# Fitting a nanobody to an alanine-rich site on 2'-5' RNA ligase

How does a binder grip a surface made largely of methyl groups and backbone? This site on 2'-5' RNA ligase is mostly helical and rich in alanine, with a few charged residues and little else for a side chain to hold.

Target sequence: MGEDGEPAEAAGESTDAAPAHPFVAVAFVDPTGIGQRFGKRHWPLHVTLLRFDTAPAAAHAAVAGAVAASGAALPLRVRIGADADFGYRGRVRVSLVEPDAGLQVLHDRLREAVAAVGGRIHSPQHTGHGFRPHVSVQGERRVHTGQVVTLATVALVDMAPDGDTDWRVPLEAWP

Starting nanobody: QVQLQESGGGLVQPGGSLRLSCAASGTVTISDAMGWYRQAPGKERELVASIFSGDVTHYAESVEGRFTISRDNVKNTLYLQMNSLKPEDTAMYYCRDIFAPSWGQGTQVTVSS

Predicted structure:
């Protein structure tokens, strides 16, 4: 767990800065409490906005900045579109979110902010023009075609709290 | 949209120092998410340093330990202090709100050996 400290904000020697840590920015569909951890296989329903690695303090600053700069005010009301199969050999069942300009802007601001703090964006081919917002089926819970879903906040989720990749913790949400 | 003007560039010897300035014009202020970028001829523009709310900063690996980004809220000005300059730092330097759609004219830094 030596990687959970925040780096000093002084300029200069970053060779001993806190290592990159895995995060994801999401919009939860299911109400989800800050600090309430859940297992990696038991996500509340959500739309993933961006997966990335950064130093922890940088993650908070980047997501805050991106939400503030998004122009499209939260909450967003989005429509659920067709089902699709994602992932290895199509094994991840999802419901696509129909194109939404506000959601695209939010994703783009997050990309820009994470890049500007030196973060590493996962699967960059699936960002920007390749962004395909969706809600994965979670056991028996899912969204349905034609449903309108309100995305009220962006949450920063720790993908390895205390170094344990089996758990997830929402750390902060905006607004 | 904030209008920003870069200044402070020039010709300097290796090992020298320069301080770049980025002044916001009119009644506008520099934003909470600002960056310095540079572009050498024939190369892509690259982020050099950024500063976010709470003075969270980030530096490109190539300038870390040598460059310092800062801001002066009284003067509404962003700075880049560049020390121990090397020929590879030669580029046009730009300041920008991270999220702005456009670029200013920049200020040239030339480090000649």
């Amino acid at each position: 767990m030596g990687e959970d400290g925040e780096p000093a904000e002084a300029a200069g020697e970053s060779t001993d800065a806190a290592p990159a840590h895995p995060f994801v920015a999401v919009a939860f569909v299911d109400p989800t409490g800050i600090g309430q951890r859940f297992g990696k296989r038991h996500w509340p329903l959500h739309v993933t906005l961006l997966r990335f690695d950064t130093a922890p303090a940088a993650a908070h600053a980047a997501v805050a900045g991106a939400v503030a700069a998004s122009g499209a005010a939260l909450p967003l009301r989005v429509r659920i579109g067709a089902d699709a199969d994602f992932g290895y050999r199509g094994r991840v069942r999802v419901s696509l979110v129909e194109p939404d300009a506000g959601l695209q802007v939010l994703h783009d601001r997050l990309r820009e902010a994470v890049a500007a703090v030196g973060g590493r964006i996962h699967s960059p081919q699936h960002t920007g023009h390749g962004f395909r917002p969706h809600v994965s089926v979670q056991g028996e819970r899912r969204v349905h075609t034609g449903q309108v879903v309100t995305l009220a906040t962006v949450a920063l989720v720790d993908m390895a709290p205390d170094g344990d990749t089996d758990w997830r913790v929402p750390l902060e949400a905006w607004p | 949209q904030v209008q920003l003007q870069e200044s402070g560039g020039g010709l300097v010897q290796p090992g020298g120092s320069l301080r770049l300035s980025c002044a916001a014009s009119g009644t506008v202020t520099i934003s909470d998410a600002m960056g310095w970028y540079r572009q050498a001829p024939g190369k892509e523009r690259e982020l050099v340093a950024s500063i976010f709310s709470g003075d969270v900063t980030h530096y490109a690996e190539s300038v870390e330990g040598r460059f310092t980004i800062s801001r002066d809220n009284v003067k509404n000005t962003l700075y880049l202090q560049m020390n121990s300059l090397k020929p590879e730092d030669t580029a046009m330097y730009y300041c920008r709100d991270i999220f702005a759609p456009s670029w200013g004219q920049g200020t040239q830094v030339t480090v000649s050996s």

All structures and binding effects here are computed predictions, not measurements. Residues are numbered sequentially along each chain, not by an antibody scheme. Every mutation is in the nanobody, and each variant is built on and compared with the baseline, the best design up to that point.

## S53P/F99L

The binder's S53, in CDR2, grazes target A61, while F99, in CDR3, lies against target G65, A66, A69, R109, E112 and A113. What happens when they become proline and leucine?

The variant is predicted to bind far worse, and no reliable binding arrangement emerges. Losing the broad aromatic face is a plausible cause, though this pair cannot separate the two mutations.

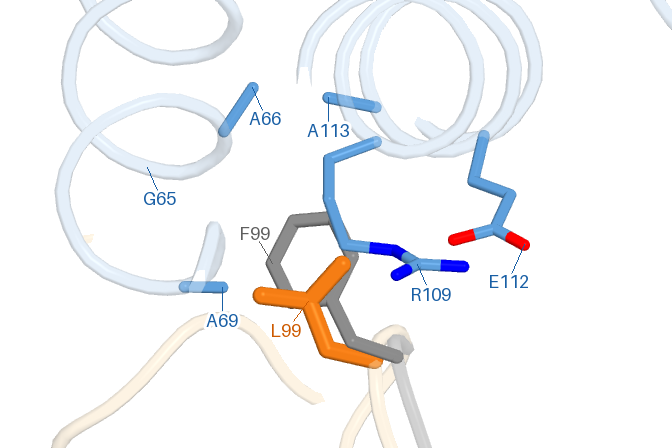
F99L on the earlier pose, with the old side chain gray, the new one orange, and target G65, A66, A69, R109, E112 and A113 blue. In every panel, a dashed line is a polar contact in that particular model; a bond that most other predictions lack is treated as absent in the text.

## G54T

The binder's G54, in CDR2, makes no lasting contact with the target. Does giving it a side chain help?

Threonine is expected to hurt. It only brushes target A61, while the binder shifts and its F52 loses target A62 and A113. The branched residue may restrict a loop shape that glycine allows.

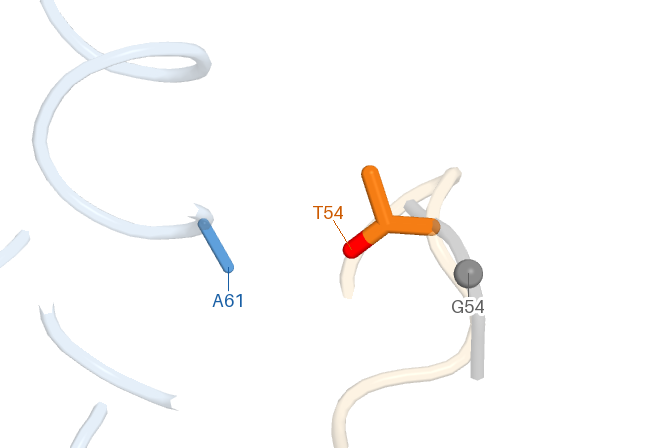
G54T beside target A61.

## S50F/I98L

The binder's S50, in CDR2, hydrogen-bonds to the backbone of target A116, and I98, in CDR3, rests on target E112 and A116. How do phenylalanine and leucine fare here?

They come out far behind in the prediction, with no dependable pose. Phenylalanine cannot make serine's hydrogen bond and may crowd the helix, but I98L could share the blame.

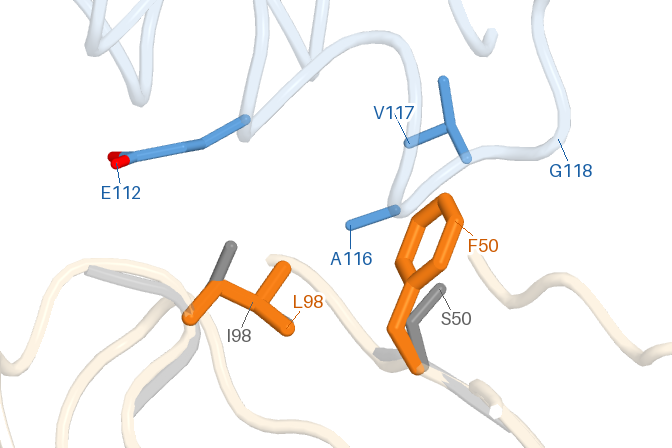
S50F/I98L on the earlier pose, with target E112, A116, V117 and G118.

## Y59D

The binder's Y59, in CDR2, has no regular partner on the target. Does exchanging its ring for a small acid matter?

The variant is predicted to bind better, so Y59D enters the baseline. The aspartate just reaches target T15, too faint a contact to explain the gain.

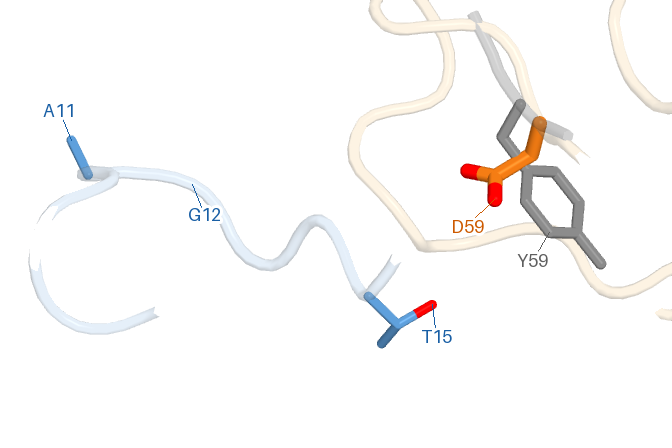
Y59D near target A11, G12 and T15.

## F52I

The binder's F52, in CDR2, covers a nonpolar patch formed by target A61, A62, A113, A116 and V117. What does isoleucine do in its place?

It gives a poorer predicted binder. Target A61, A113 and V117 stay in contact, but A62 and A116 drop away, and the binder shifts, bringing its S53 onto target A61. Since both residues are hydrophobic, shape is the likely difficulty: isoleucine branches right next to the backbone.

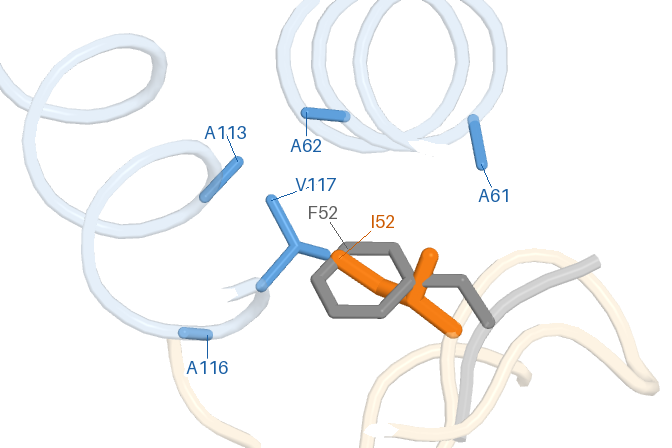
F52I among target A61, A62, A113, A116 and V117.

## V56T/D59L

In CDR2, the binder's V56 sits against target A58 and A61, and D59 skims target T15. What if the first becomes polar and the second nonpolar?

The pair is predicted to be very harmful. T56 keeps only target A61, L59 finds no steady partner, and the binder's S50 loses its packing against target A116. A hydroxyl may suit those alanines less well than valine's methyl, although the loss of D59 could also matter.

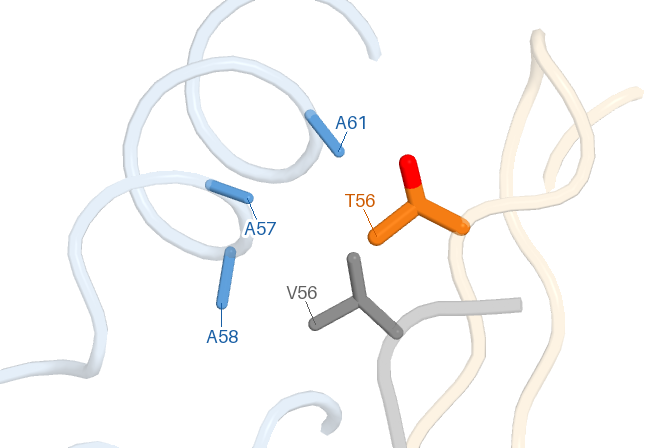
V56T beside target A57, A58 and A61.

## D32N/S53P

The binder's D32, in CDR1, has no consistent target contact, and S53 lightly touches target A61. What follows from removing a charge and stiffening CDR2?

This variant comes out ahead in the prediction, and both mutations join Y59D in the baseline. Neither new residue holds the target steadily, but the pose changes. The binder's framework R19 forms a salt bridge with target E9, its D55 makes a backbone-to-backbone hydrogen bond with target E13, and its T57 meets target G12. The benefit seems indirect and cannot be assigned to either mutation alone.

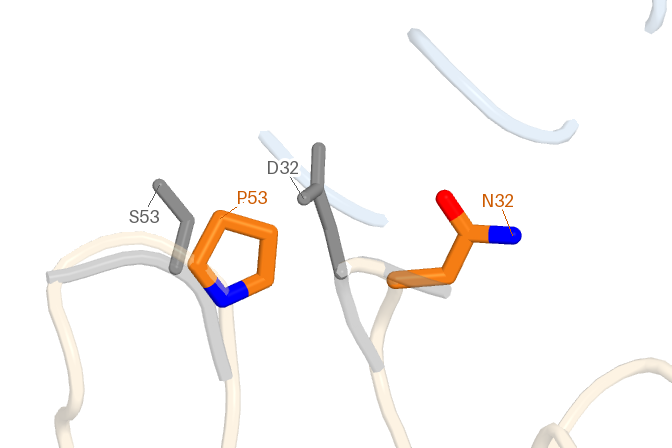
D32N/S53P with the old binder laid onto the new pose, and no target residue near enough to draw.

## D55G

The binder's D55, in CDR2, leans on target G12 and bonds through its backbone to target E13. Is its side chain needed?

Removing it is predicted to be harmless but no real gain, so the baseline keeps D55. Glycine preserves the backbone bond. The binder's V56 gains contact with target T15, A57 and A58, while its H58 loses a hydrogen bond to the backbone of target V117, changes that may cancel out.

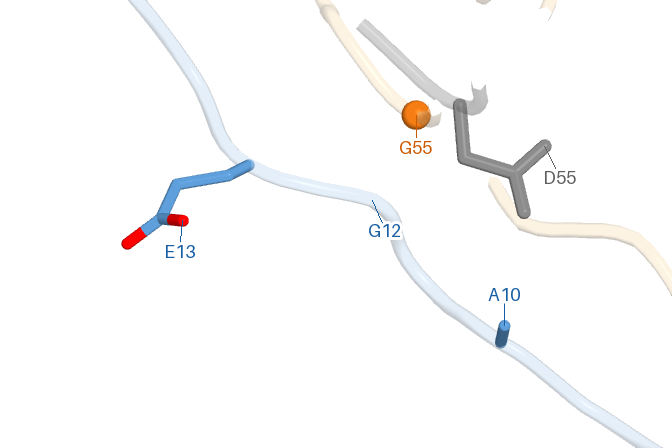
D55G with target A10, G12 and E13.

## T57K/F99H

The binder's T57, in CDR2, touches target G12 and hydrogen-bonds along the backbone of target E13, S14 and T15. Its F99 now meets target G65, A69, R109, E112 and A113. How do lysine and histidine compare?

The variant is a much poorer predicted binder and cannot be placed with confidence. Lysine may disturb the backbone pairing, or histidine may be too polar for the alanines, and either could account for the result.

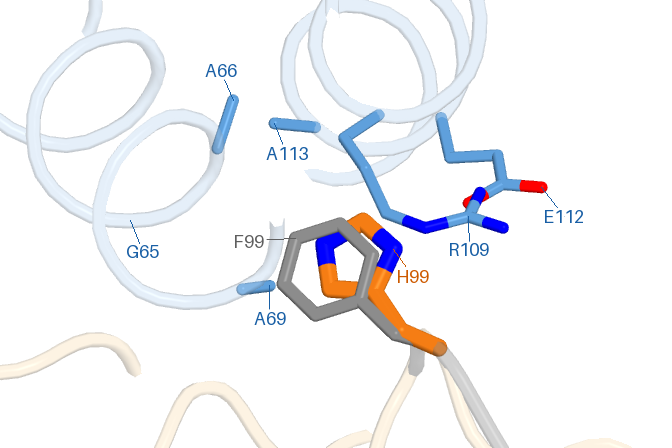
F99H on the earlier pose, with target G65, A66, A69, R109, E112 and A113.

## F52Y/D59A

The binder's F52 still covers its nonpolar patch. Its D59 now makes a backbone hydrogen bond to target D16, which puts like charges close together. What comes of adding a hydroxyl to the ring and removing the acid?

The combination is expected to hurt greatly, and no convincing pose remains. Burying a hydroxyl among methyl groups may outweigh any relief from repulsion, but neither effect is isolated.

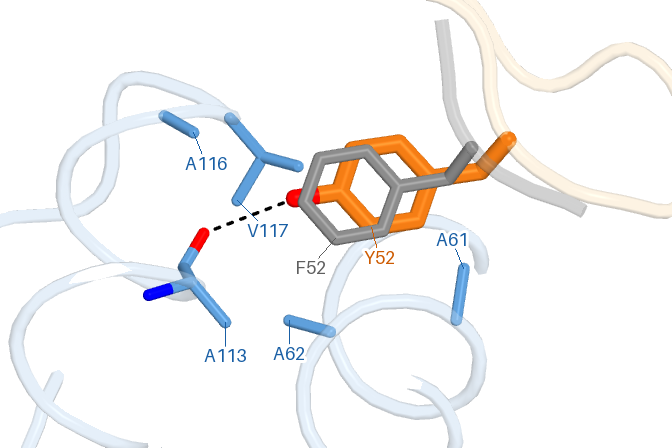
F52Y among target A61, A62, A113, A116 and V117.

## F52K

Can lysine's long side chain stand in for the binder's F52 against target A61, A62, A113, A116 and V117?

The lysine variant is predicted to bind far worse and has no well-defined placement. The probable cost is taking a charged amine out of water into a patch that offers no countercharge.

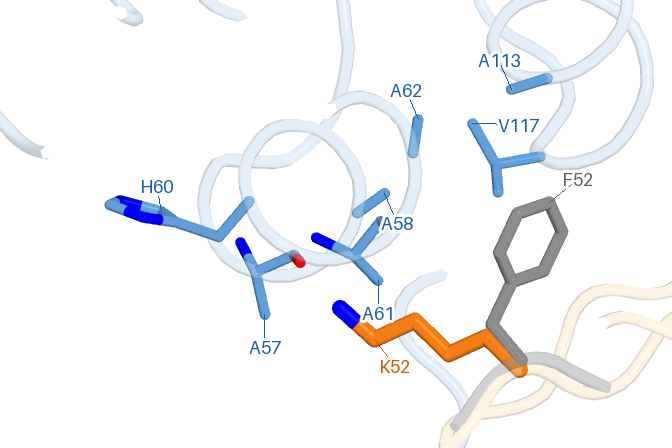
F52K on the earlier pose, with target residues including A61, A62, A113 and V117.

## F52I on D32N/S53P/Y59D

The baseline has shifted since isoleucine was first tried, though the binder's F52 touches the same target alanines and V117. How does the mutation fare now?

It comes out far behind in the prediction, this time without a trustworthy pose. A loss in both backgrounds strengthens the inference that isoleucine's shape fits poorly.

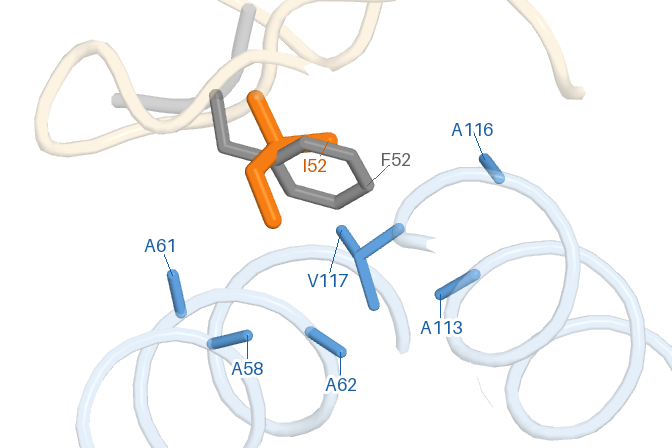
F52I with target A58, A61, A62, A113, A116 and V117.

## D55H/T57Y

The binder's D55 and T57 both touch target G12 and bond to the target backbone between E13 and T15. What do two rings bring to this stretch?

The variant is predicted to bind worse. Backbone pairing survives, H55 meets target A11, Y57 spreads over target G12 to S14, and the binder's H58 bonds to target T15. However, the binder loses R19's salt bridge to target E9, along with H58's packing and D59's hydrogen bond at target D16. The new contacts apparently fail to repay those losses.

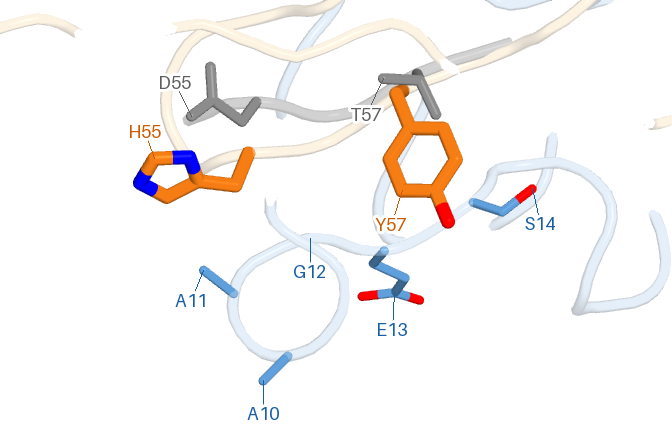
D55H/T57Y along target A10, A11, G12, E13 and S14.

## F52L

Leucine is smaller than phenylalanine and branches one carbon farther out than isoleucine. How does it do in place of the binder's F52, against target A61, A62, A113, A116 and V117?

It makes a better predicted binder, and F52L joins the baseline. L52 retains only target A61, A62 and V117, and the binder's S70 leaves target A11. In exchange, the binder's N32 packs against target G65 and hydrogen-bonds to its backbone, while P53 reaches target A64. Leucine may let the neighboring loops settle onto the helix without isoleucine's bulk near the backbone.

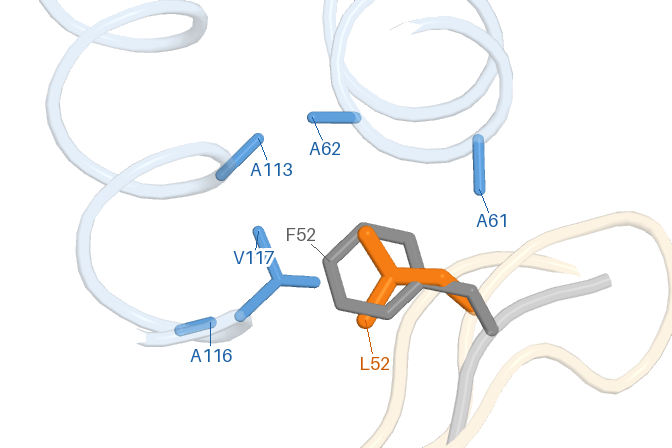
F52L among target A61, A62, A113, A116 and V117.

## F99Y

The binder's F99 spans target G65, A66, A69, R109, E112 and A113. With both small and charged neighbors, what does an added hydroxyl do?

It is predicted to be very harmful. Y99 keeps only target A69, R109 and E112, and the binder's N32 and P53 lose target G65 and A64, respectively. The hydroxyl probably lacks room or a bonding partner and so displaces the ring.

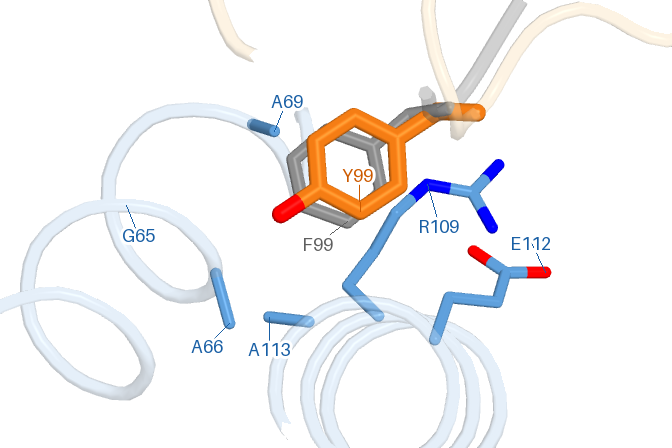
F99Y with target G65, A66, A69, R109, E112 and A113.

## S50T/L52D

The binder's S50 touches target A116 and bonds to its backbone, while L52 contacts target A61, A62 and V117. What happens with threonine and aspartate?

The pair comes out far behind in the prediction, with no reliable pose. As with lysine, a charge on the nonpolar patch is the likely problem, though threonine's extra methyl may contribute.

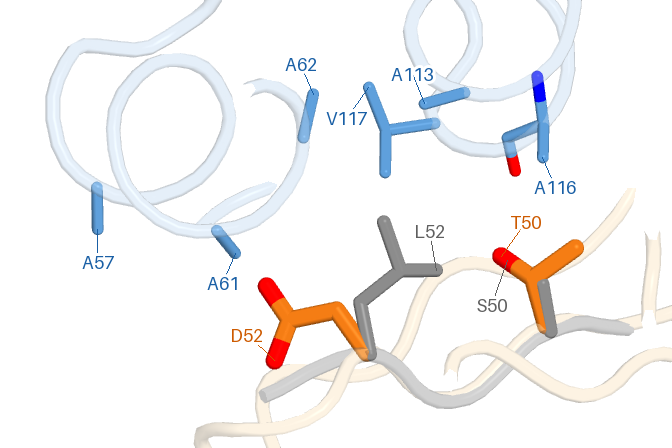
S50T/L52D on the earlier pose, with target A57, A61, A62, A113, A116 and V117.

## D32N/F52L/S53P/Y59D

The best design overall carries these four mutations. It is predicted to bind far better than the starting nanobody, and its interface is modelled with confidence.

Final sequence: QVQLQESGGGLVQPGGSLRLSCAASGTVTISNAMGWYRQAPGKERELVASILPGDVTHDAESVEGRFTISRDNVKNTLYLQMNSLKPEDTAMYYCRDIFAPSWGQGTQVTVSS

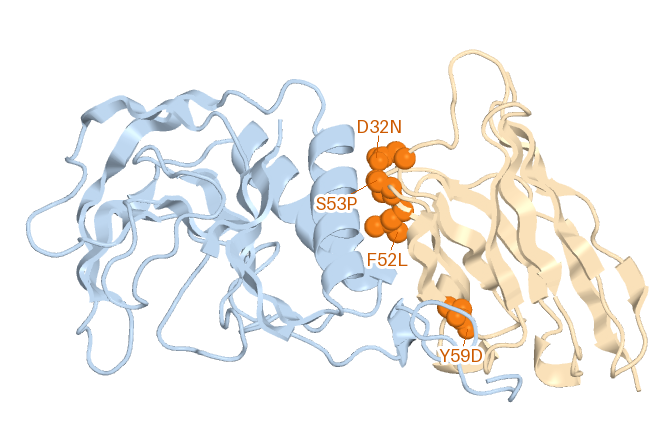
The final complex, with the target pale blue, the binder pale orange and the D32N/F52L/S53P/Y59D side chains as orange spheres.

## What this target wants from a binder

The predictions favor nonpolar side chains of particular shapes: leucine at binder position 52, against target A61, A62 and V117, and phenylalanine at 99, between the target helices bearing G65 and A113. The binder's L47, P53 and V56 add packing on nearby target alanines.

Around this core they favor compact polar residues that bond to the target's backbone: binder N32 to target G65, S50 to target A116, and H58 to target V117. Aspartate is preferred to tyrosine at binder position 59, and it ends up making a backbone hydrogen bond to target D16 despite their like charges.

In the binder, the predictions argue against isoleucine or a charge at 52, tyrosine at 99 and threonine at 54. Bulk at 50 or 57 and polarity at 56 are also suspect, though tested only in pairs. On this surface, a side chain that lets its neighbors fit can be worth more than one that touches more of the target itself.